# Reading an antibody interface on Protein S100-A14-like

The surface this antibody covers consists of a helix, the loop that follows it and part of a later helix. It belongs to Protein S100-A14-like from Mormyridae, and the sequence shown may be one domain of that protein.

Target: MAEKVSDLEKAINTLVTEFHKAGGENSKGLNTDQFKNLLSAQLPTLAKSSGGEQGLSTMLQTMGVKDGEEISFSSFWKLIQTQASNLFDQMSPKTTKCTCVVF

Starting antibody Fv: VH: QVKLVESGGGVVQPGRSLRLSCEASGFTSKKGSTHWVRQAPGKGLEWVAVIWRSLGLIYYADSVKGRFTISRDNSKNTVFMQMDSLRAEDTAVYYCHRDVYINNKLYDYWGQGTLVTVSS VL: DIQMTQSPSTLSASVGDRVTITCRASQFIFDDVAWYQQKPGKAPKLLIYKASNLASGVPSRFSGSGSETHFTLTISSLQPDDVATYYCQEDHKGPYTFGQGTKVEIK

Predicted starting complex, target first:
Amino acid sequence: MAEKVSDLEKAINTLVTEFHKAGGENSKGLNTDQFKNLLSAQLPTLAKSSGGEQGLSTMLQTMGVKDGEEISFSSFWKLIQTQASNLFDQMSPKTTKCTCVVF
Amino acid sequence: QVKLVESGGGVVQPGRSLRLSCEASGFTSKKGSTHWVRQAPGKGLEWVAVIWRSLGLIYYADSVKGRFTISRDNSKNTVFMQMDSLRAEDTAVYYCHRDVYINNKLYDYWGQGTLVTVSS
Amino acid sequence: DIQMTQSPSTLSASVGDRVTITCRASQFIFDDVAWYQQKPGKAPKLLIYKASNLASGVPSRFSGSGSETHFTLTISSLQPDDVATYYCQEDHKGPYTFGQGTKVEIK
């Protein structure tokens, strides 16, 4: 296991890197517009299903983000954890194998 | 100077209506949320409703859903709560509470409260 | 709806004592908990937000901890000015439920 980066390590790195990119230089977090751009660019399936004001408000609630609050990485992770948990439940042994789930 | 002032409380009979107002002054932020929080005499705090300033996101406690309506007038920096079909259990001091993030820190502001008494 | 259960209901302690108040959520709420202090005849005041962040102007003897469903407010050295009722509140998803409150007294 010399020097190869595993698929899980790549996935974690991508999550962190894309968040940093979306926030720009020295950002501690994202404003709402930066978050929308991150969704459209990197999570298009989630962005499509969550479009409009109601979908945005639901994601902000999931992240525990209040009006005017900067979206921190920890808040973003709450969204990721929720989506991953939903995907896990959909892929349980009693369900069909589908790679087209919401996430 | 930042200030919240509630008004519109009073004594009414069950089934009647009241409209509460929360007027904000001294705030420079266009963001934040305004809550109504009530406290029955000798009892604990009960969250009632919220409205976000920028997105207009609104939530209600189950105990008031369908009877109370929160709204705002941006031109007057005022949040309202229309309370219809009032019941004895709605008797409380109603606080206006606003939270706002400034430079990634949370600040909270409270009014003095306005008393609503619902009795026959 | 999310239920928030505080304990104890009343707590009596001496000046200088370490005081701990707990709050349990009926659902997983991450760190989306605030703590408020209320003195008789006054509006509540924010102490802690996001489970562990100290609000501006709050003495450093106050601290918060916990995640998921179990949260604590700690006063490291109780002072006479800390006599009040304390409330936790979940602010994860509306409705934003308060706990029943904990009255703290000096014996």
């Amino acid at each position: 296991m010399a020097e190869k980066v595993s698929d899980l390590e790549k996935a974690i790195n991508t999550l962190v890197t894309e968040f940093h990119k979306a926030g720009g230089e020295n950002s501690k977090g994202l404003n709402t517009d930066q978050f929308k751009n991150l969704l459209s660019a990197q999570l298009p399936t989630l962005a499509k299903s969550s479009g409009g004001e109601q979908g945005l408000s639901t994601m902000l609630q999931t992240m525990g983000v209040k009006d005017g609050e900067e979206i921190s990485f920890s808040s973003f992770w709450k969204l990721i954890q929720t989506q991953a948990s939903n995907l896990f439940d959909q892929m349980s042994p009693k369900t069909t194998k589908c790679t087209c789930v919401v996430f | 100077q930042v200030k919240l002032v509630e008004s519109g409380g009073g004594v009414v009979q069950p089934g009647r209506s009241l409209r509460l107002s929360c007027e904000a002054s001294g705030f420079t932020s266009k963001k934040g949320s305004t809550h109504w929080v009530r406290q029955a005499p000798g009892k604990g705090l009960e969250w009632v409703a919220v409205i976000w300033r920028s997105l207009g996101l609104i939530y209600y406690a189950d105990s008031v859903k369908g009877r109370f309506t929160i709204s705002r007038d941006n031109s007057k920096n005022t949040v309202f709560m229309q309370m219809d079909s009032l019941r004895a259990e709605d008797t409380a001091v109603y606080y206006c509470h606003r939270d706002v993030y400034i430079n990634n820190k949370l600040y909270d502001y409270w009014g003095q409260g306005t008393l609503v008494t619902v009795s026959s | 709806d999310i239920q928030m259960t505080q304990s104890p209901s009343t707590l009596s302690a001496s000046v200088g004592d370490r005081v701990t108040i707990t709050c349990r959520a009926s659902q997983f709420i991450f760190d989306d908990v605030a703590w408020y202090q209320q003195k008789p005849g006054k509006a509540p005041k924010l102490l802690i937000y996001k489970a562990s962040n100290l609000a501006s102007g709050v003495p450093s003897r106050f601290s918060g901890s916990g995640s998921e469903t179990h949260f604590t407010l700690t006063i490291s050295s109780l002072q006479p000015d800390d006599v009040a009722t304390y409330y936790c509140q979940e602010d994860h998803k509306g409705p934003y439920t308060f706990g029943q409150g904990t009255k703290v007294e000096i014996k």

All structures and changes in binding here are predictions, not measurements. Numbering runs sequentially along each chain rather than by an antibody scheme, and residues without a heavy-chain or light-chain label belong to the target. Each mutant is made from and compared with the parent, the best design so far.

## The loop and its flanking helices

What does heavy-chain G32N with light-chain D31W/D91W do? The glycine's backbone hydrogen-bonds to Asp67, while the aspartates form salt bridges with Lys78 and Lys66, respectively.

The modelled interaction gets weaker, and the mutant has no reliable placement. Bulky, neutral tryptophans cannot replace those charge pairs, which is a plausible cause.

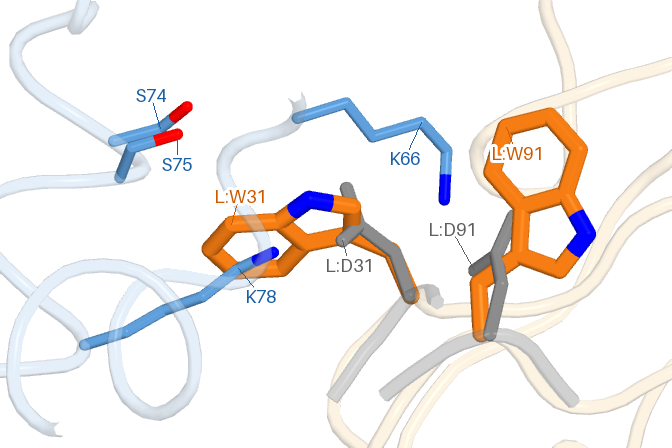
Light-chain D31W/D91W is laid onto the parent's pose near Lys66 and Lys78, with old side chains gray, new ones orange and target residues blue. Throughout, dashed lines are the polar contacts of just the one model drawn; the description keeps to bonds found in a majority of the models.

How does heavy-chain K31G/N104T with light-chain D31E fare? The lysine rests against Gly68, the asparagine grazes Glu70, and the aspartate pairs with Lys78.

The combination is computed to be unfavorable. Its position is uncertain, so contacts offer no explanation, though glycine may loosen CDR-H1.

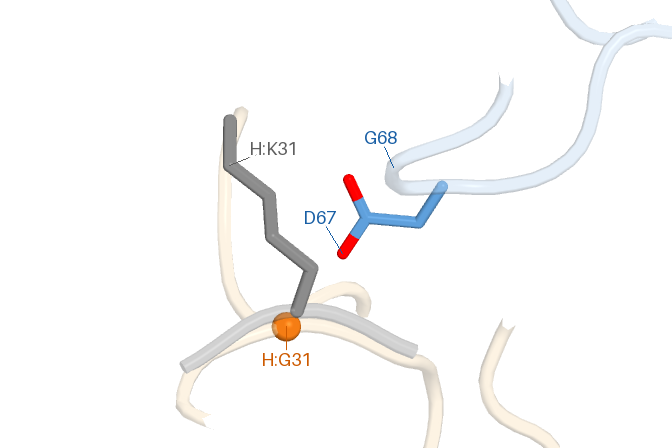
Heavy-chain K31G is shown beside Asp67 and Gly68.

What follows from heavy-chain S54A/D99G with light-chain F28Y? The serine hydrogen-bonds to Asp67 through both backbone and side chain, the aspartate lightly contacts Lys66, and the phenylalanine brushes Gln81.

The modelled interaction weakens, leaving no dependable pose. Removing a hydroxyl beside Asp67 and a negative charge near Lys66 could both contribute.

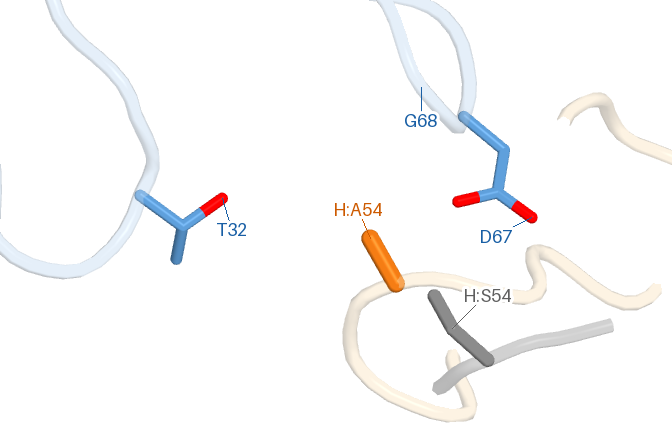
Heavy-chain S54A appears with Thr32, Asp67 and Gly68.

What about heavy-chain Y59F/Y101Q/N104Y? The first tyrosine touches and hydrogen-bonds to Gln61, the second lies against Lys66 and Glu69, and the asparagine skims Glu70.

These swaps are computed to be unfavorable, and the docking is unresolved. The lost hydroxyl near Gln61 and the lost ring over the loop are both suspects.

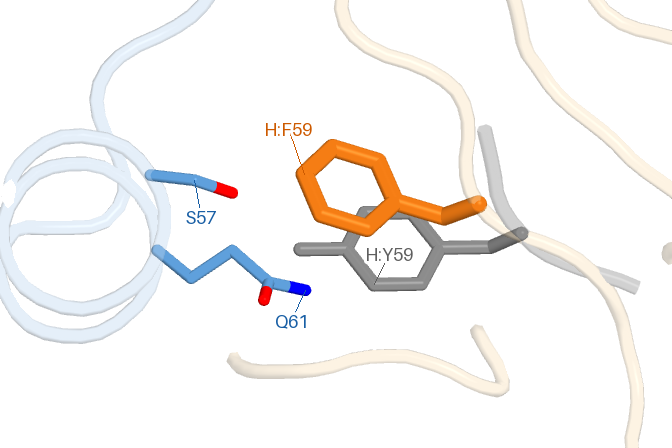
Heavy-chain Y59F is shown near Ser57 and Gln61.

## Heavy-chain contacts around Asp67

How does heavy-chain G32N/W52H/L57Y compare? The glycine bonds to Asp67, the tryptophan spans Leu60, Val65, Lys66 and Asp67, and the leucine meets Ser57.

The modelled interaction gets weaker, with no clear arrangement of the partners. Histidine probably covers less of this broad patch than tryptophan does.

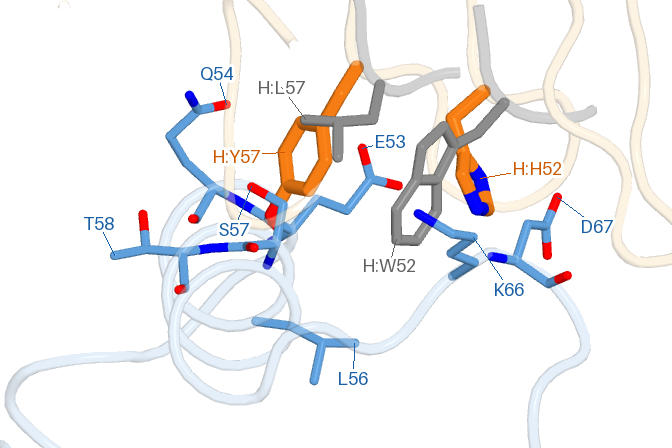
Heavy-chain W52H/L57Y is overlaid on the parent's pose near Ser57, Lys66 and Asp67.

What happens with heavy-chain S54V/Y101A and light-chain D32Y? The serine bonds to Asp67, the tyrosine covers Lys66 and Glu69, and the aspartate forms a salt bridge with Lys78.

The result is computed to be unfavorable, and placement is again uncertain. A hydroxyl, a ring and a charge leave their partners together, so any could be responsible.

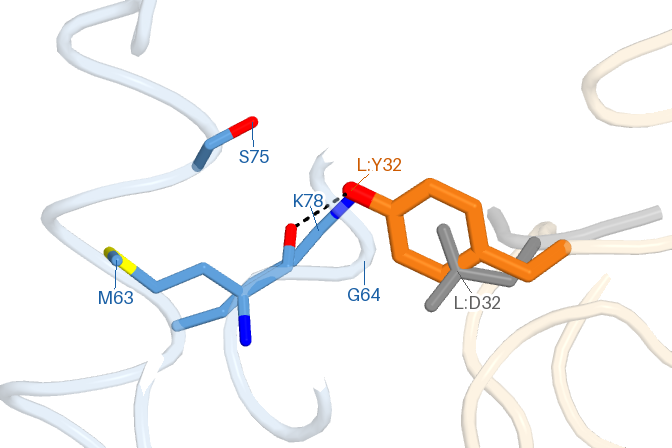
Light-chain D32Y is shown with Met63, Gly64 and Lys78.

Where does heavy-chain R53K/L55I/N104S lead? The arginine's backbone bonds to Asp67, the leucine grazes Leu60 and Asp67, and the asparagine sits at the edge of Glu70.

The modelled interaction is weaker. These swaps are chemically mild, and without a trustworthy pose the cause stays unclear.

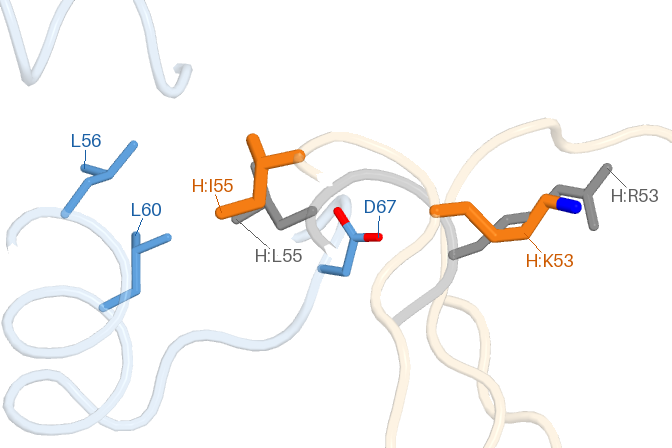
Heavy-chain R53K/L55I appears beside Leu56, Leu60 and Asp67.

## Lys66 and the helix before it

What does heavy-chain D99E/Y101F with light-chain Y96Q do? The aspartate only brushes Lys66, the heavy-chain tyrosine lies against Lys66 and Glu69, and the light-chain tyrosine has no lasting target contact.

The combination is computed to be favorable and becomes the parent. The glutamate forms a salt bridge with Lys66, probably thanks to its longer reach. The phenylalanine keeps the ring contacts, and the glutamine stays unengaged. Heavy-chain Leu106 now meets Lys66, while heavy-chain Trp52 loses Val65 and heavy-chain Tyr59 loses its bond to Gln61.

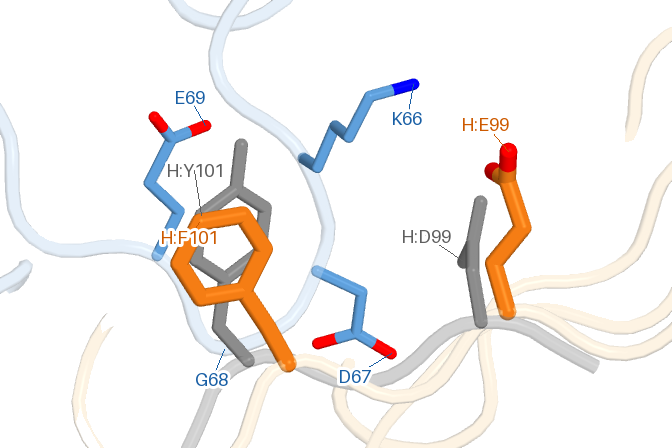
Heavy-chain D99E/Y101F is shown with Lys66, Asp67, Gly68 and Glu69.

How does heavy-chain W52K/Y59Q/F101K fare? The tryptophan covers Leu60, Lys66 and Asp67, the tyrosine touches Gln61, and the phenylalanine contacts Lys66 and Glu69.

The modelled interaction gets much weaker, and no credible pose emerges. Stripping away the rings while putting positive charges near Lys66 is a likely reason.

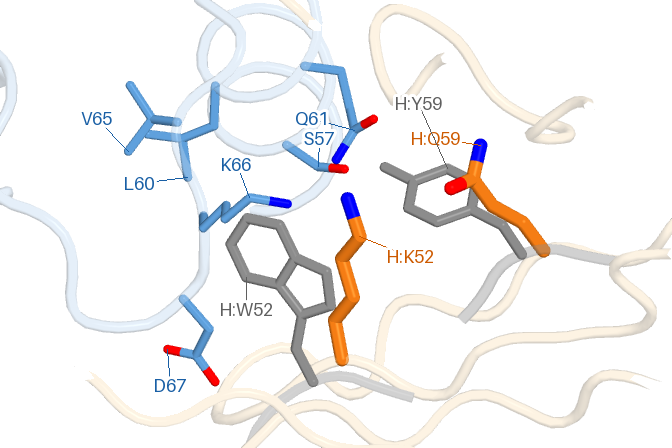
Heavy-chain W52K/Y59Q is laid onto the parent's pose near Leu60, Gln61, Lys66 and Asp67.

What follows from heavy-chain W52Y/R53S with light-chain H92F? The tryptophan lies across Leu60, Lys66 and Asp67, the arginine's backbone bonds to Asp67, and the histidine grazes Gln61.

This is computed to be strongly unfavorable, with the docking left uncertain. Every mutant replacing heavy-chain Trp52 loses ground, suggesting that its large ring matters, although it is never swapped alone.

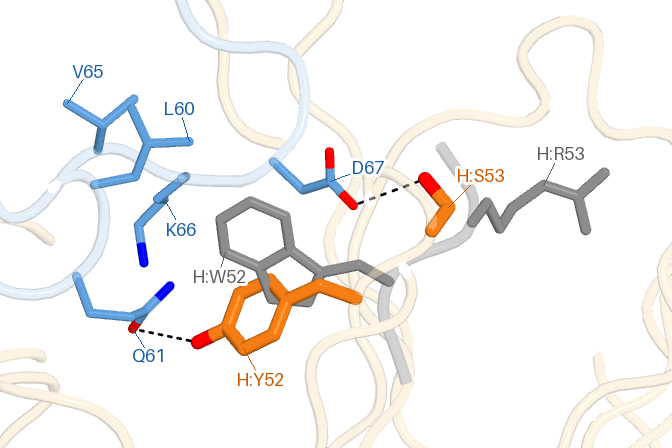
Heavy-chain W52Y/R53S appears with Leu60, Gln61, Lys66 and Asp67.

What about heavy-chain L57V with light-chain H92Y/K93R? The leucine rests on Ser57, while the histidine and lysine each make glancing contact with Gln61.

The modelled interaction gets stronger, and this mutant becomes the parent. The arginine lies against Thr62 and hydrogen-bonds to Thr82, perhaps because its broad guanidinium group can bridge the helices. The valine only skims Ser57 and Gln61, and the tyrosine has no steady partner in this pose.

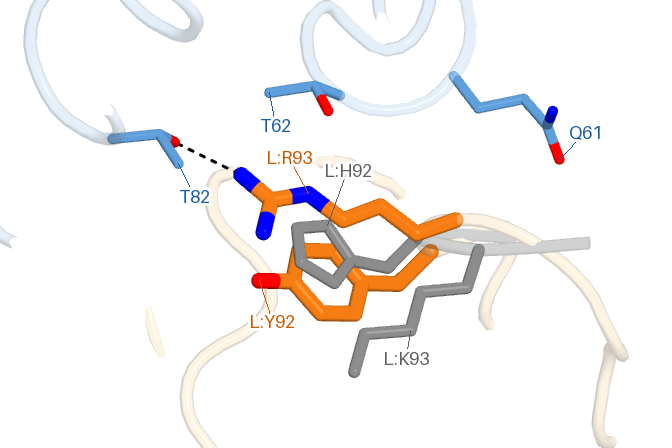
Light-chain H92Y/K93R is shown near Gln61, Thr62 and Thr82.

## From Asp67 to Lys78 and Gln81

What happens with heavy-chain S33H and light-chain F30Y/G94A? The serine has no persistent target contact, the phenylalanine lies against Lys78 and Gln81, and the glycine brushes Gln61.

The swaps are computed to be strongly favorable and are carried forward. The histidine contacts Lys66 and Asp67 and hydrogen-bonds to the Asp67 backbone. The tyrosine keeps Lys78 and bonds to Gln81, while the alanine's backbone bonds to Gln61. Together these bonds probably secure both loop and helices.

Neighbors adjust too. Heavy-chain Gly32 gains a backbone-to-backbone bond with Asp67, and heavy-chain Trp52 trades Lys66 for Ser57 and Gln61. Light-chain Lys50 loses its salt bridge with Glu69, and light-chain Arg93 no longer lies against Thr62.

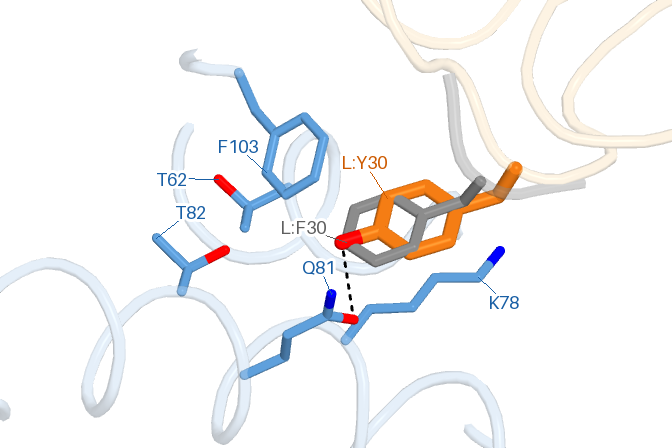
Light-chain F30Y is shown with Lys78, Gln81 and Thr82.

How does heavy-chain Y59D/L106K with light-chain D32A compare? In this parent, the tyrosine hydrogen-bonds to Gln54, Ser57 and Gln61, the leucine touches Lys66, and the aspartate pairs with Lys78.

The modelled interaction gets far weaker. The new aspartate only grazes Gln61, and neither the lysine nor the alanine holds a contact. Heavy-chain Val57 also loses Glu53 and Gln54. New contacts elsewhere, including light-chain Lys50 pairing with Glu69, apparently cannot offset losses across the site.

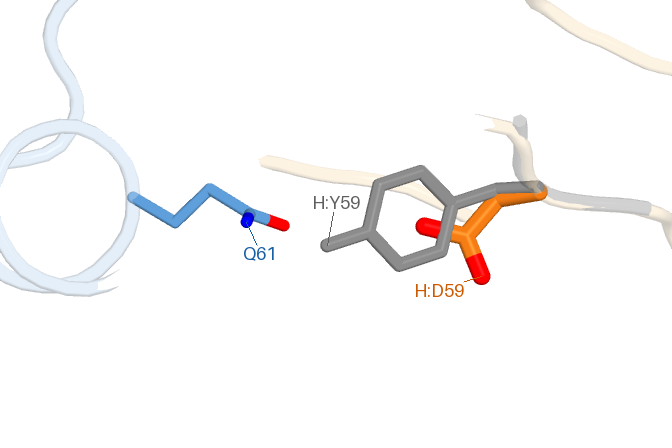
Heavy-chain Y59D appears beside Gln61, with the parent laid onto the new pose.

What does heavy-chain H33S/V57A with light-chain Y30F do? The histidine engages Lys66 and Asp67, the valine contacts Glu53, Gln54 and Ser57, and the tyrosine touches Lys78 and bonds to Gln81.

The mutant is computed to be strongly unfavorable. Serine merely brushes Asp67, alanine retains only Gln54, and phenylalanine touches Lys78 and Gln81 without the bond. Heavy-chain Gly32 loses its backbone-to-backbone bond too, suggesting that the histidine helps seat CDR-H1.

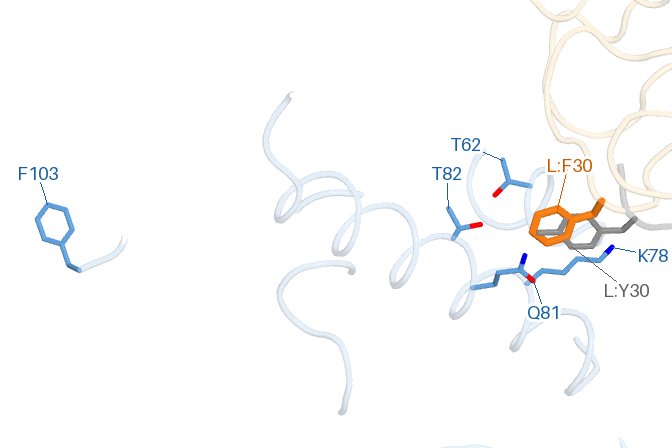
Light-chain Y30F is shown near Lys78, Gln81 and Thr82.

Where does heavy-chain V57L/F101Y with light-chain Y30F lead? The valine meets Glu53, Gln54 and Ser57, the phenylalanine covers Lys66, Gly68 and Glu69, and the tyrosine lies on Lys78 and bonds to Gln81.

The modelled interaction weakens. The new tyrosine bonds to Glu69 but loses Gly68, the leucine loses Ser57, and the Gln81 bond disappears. Heavy-chain Trp52 and heavy-chain Tyr59 also sit less snugly on the helix, which may outweigh the gains around Glu69.

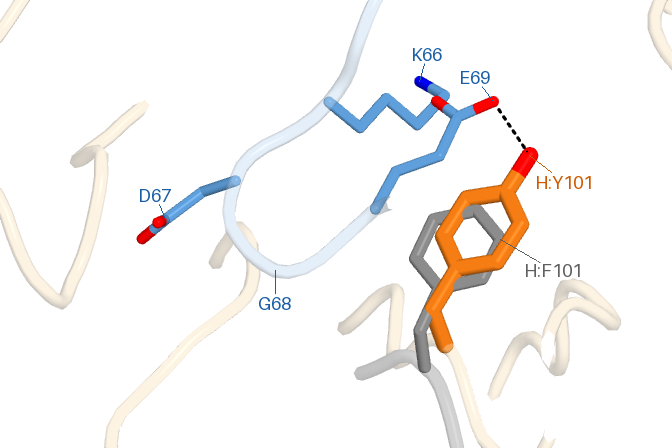
Heavy-chain F101Y appears with Lys66, Asp67, Gly68 and Glu69.

How does heavy-chain H33S with light-chain Y30F/D32N fare? The histidine holds Lys66 and Asp67, the tyrosine contacts Lys78 and bonds to Gln81, and the aspartate forms a salt bridge with Lys78.

This combination is computed to be unfavorable. Serine and phenylalanine again give up their predecessors' hydrogen bonds, and neutral asparagine only skims Lys78 and its surroundings. The penalty is smaller than with V57A in place of D32N, hinting that the valine's helix contacts matter more than this salt bridge.

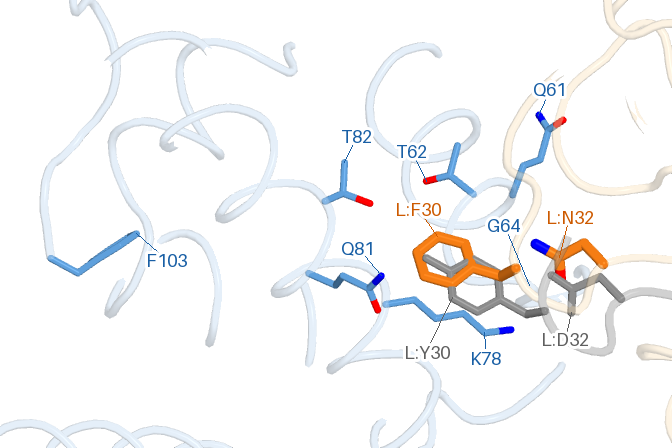
Light-chain Y30F/D32N is shown with Gln61, Thr62, Lys78 and Gln81.

## CDR-L3 and the target loop

What follows from heavy-chain E99Q with light-chain Y30N/Y92W? The glutamate pairs with Lys66, and light-chain Tyr30 engages Lys78 and Gln81. Light-chain Tyr92 by now lies along Gly64, Val65 and Lys66 and bonds to Glu69.

The modelled interaction gets much weaker. Glutamine only grazes Lys66, asparagine only grazes Lys78, and tryptophan leaves the loop to bond with the Gln61 backbone. Heavy-chain Leu106 and the backbone of light-chain Asp91 also release Lys66, so disruption around this lysine probably contributes.

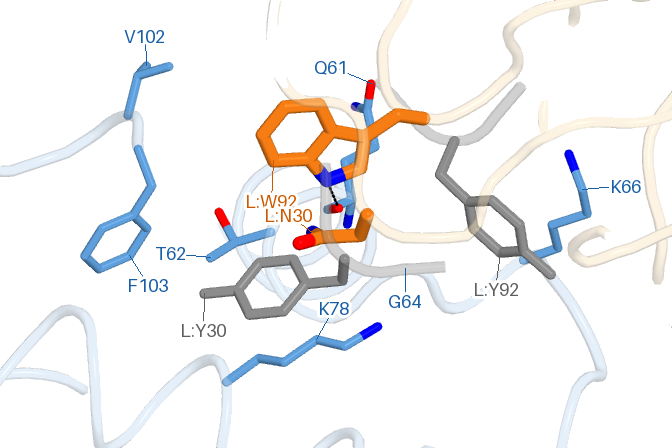
Light-chain Y30N/Y92W appears near Gln61, Gly64, Lys66 and Lys78.

What about heavy-chain G32H with light-chain D91Y/Y92F? The glycine's backbone bonds to Asp67, the aspartate holds Lys66 by a salt bridge and a backbone bond, and the tyrosine lines the loop and bonds to Glu69.

The swaps are computed to be strongly unfavorable, and the mutant cannot be placed reliably. The charge and hydroxyl are gone, and histidine, like asparagine earlier, may crowd a position suited to glycine.

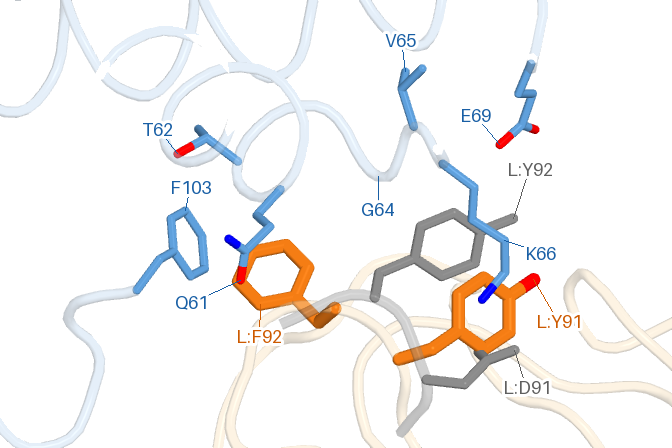
Light-chain D91Y/Y92F is overlaid on the parent's pose near Gly64, Val65, Lys66 and Glu69.

## What the target wants

The best design carries heavy-chain S33H/L57V/D99E/Y101F and light-chain F30Y/H92Y/K93R/G94A/Y96Q. Its modelled interaction is far stronger than that of the starting antibody, and its interface is predicted with confidence.

Its sequence: VH: QVKLVESGGGVVQPGRSLRLSCEASGFTSKKGHTHWVRQAPGKGLEWVAVIWRSLGVIYYADSVKGRFTISRDNSKNTVFMQMDSLRAEDTAVYYCHREVFINNKLYDYWGQGTLVTVSS VL: DIQMTQSPSTLSASVGDRVTITCRASQFIYDDVAWYQQKPGKAPKLLIYKASNLASGVPSRFSGSGSETHFTLTISSLQPDDVATYYCQEDYRAPQTFGQGTKVEIK

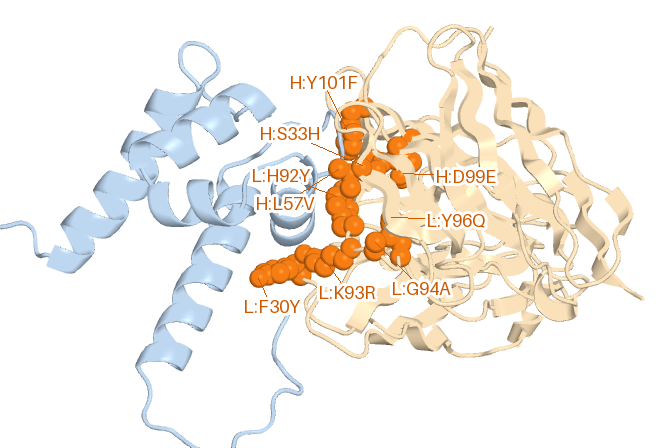
The whole complex shows the target in pale blue, the binder in pale orange and side chains changed from the start as orange spheres.

Because swaps come in groups, individual preferences remain inferences. At Lys66, the predictions favor acids at heavy-chain 99, where glutamate reaches, and light-chain 91, with phenylalanine at heavy-chain 101 and tyrosine at light-chain 92 alongside. At Asp67, they favor hydrogen bonds from heavy-chain Gly32, His33 and Ser54 and the backbone of heavy-chain Arg53.

Along the helix from Glu53 to Thr62, they favor the broad rings of heavy-chain Trp52 and Tyr59, compact heavy-chain Val57, and bonds from light-chain Arg93 and the backbone of light-chain Ala94. Lys78 suits aspartates at light-chain 31 and 32, while Gln81 suits the hydroxyl of light-chain Tyr30.

The predictions disfavor neutralizing those acids, adding positive charge near Lys66, enlarging heavy-chain Gly32, shrinking the contacting rings, and removing hydroxyls that bond to the target.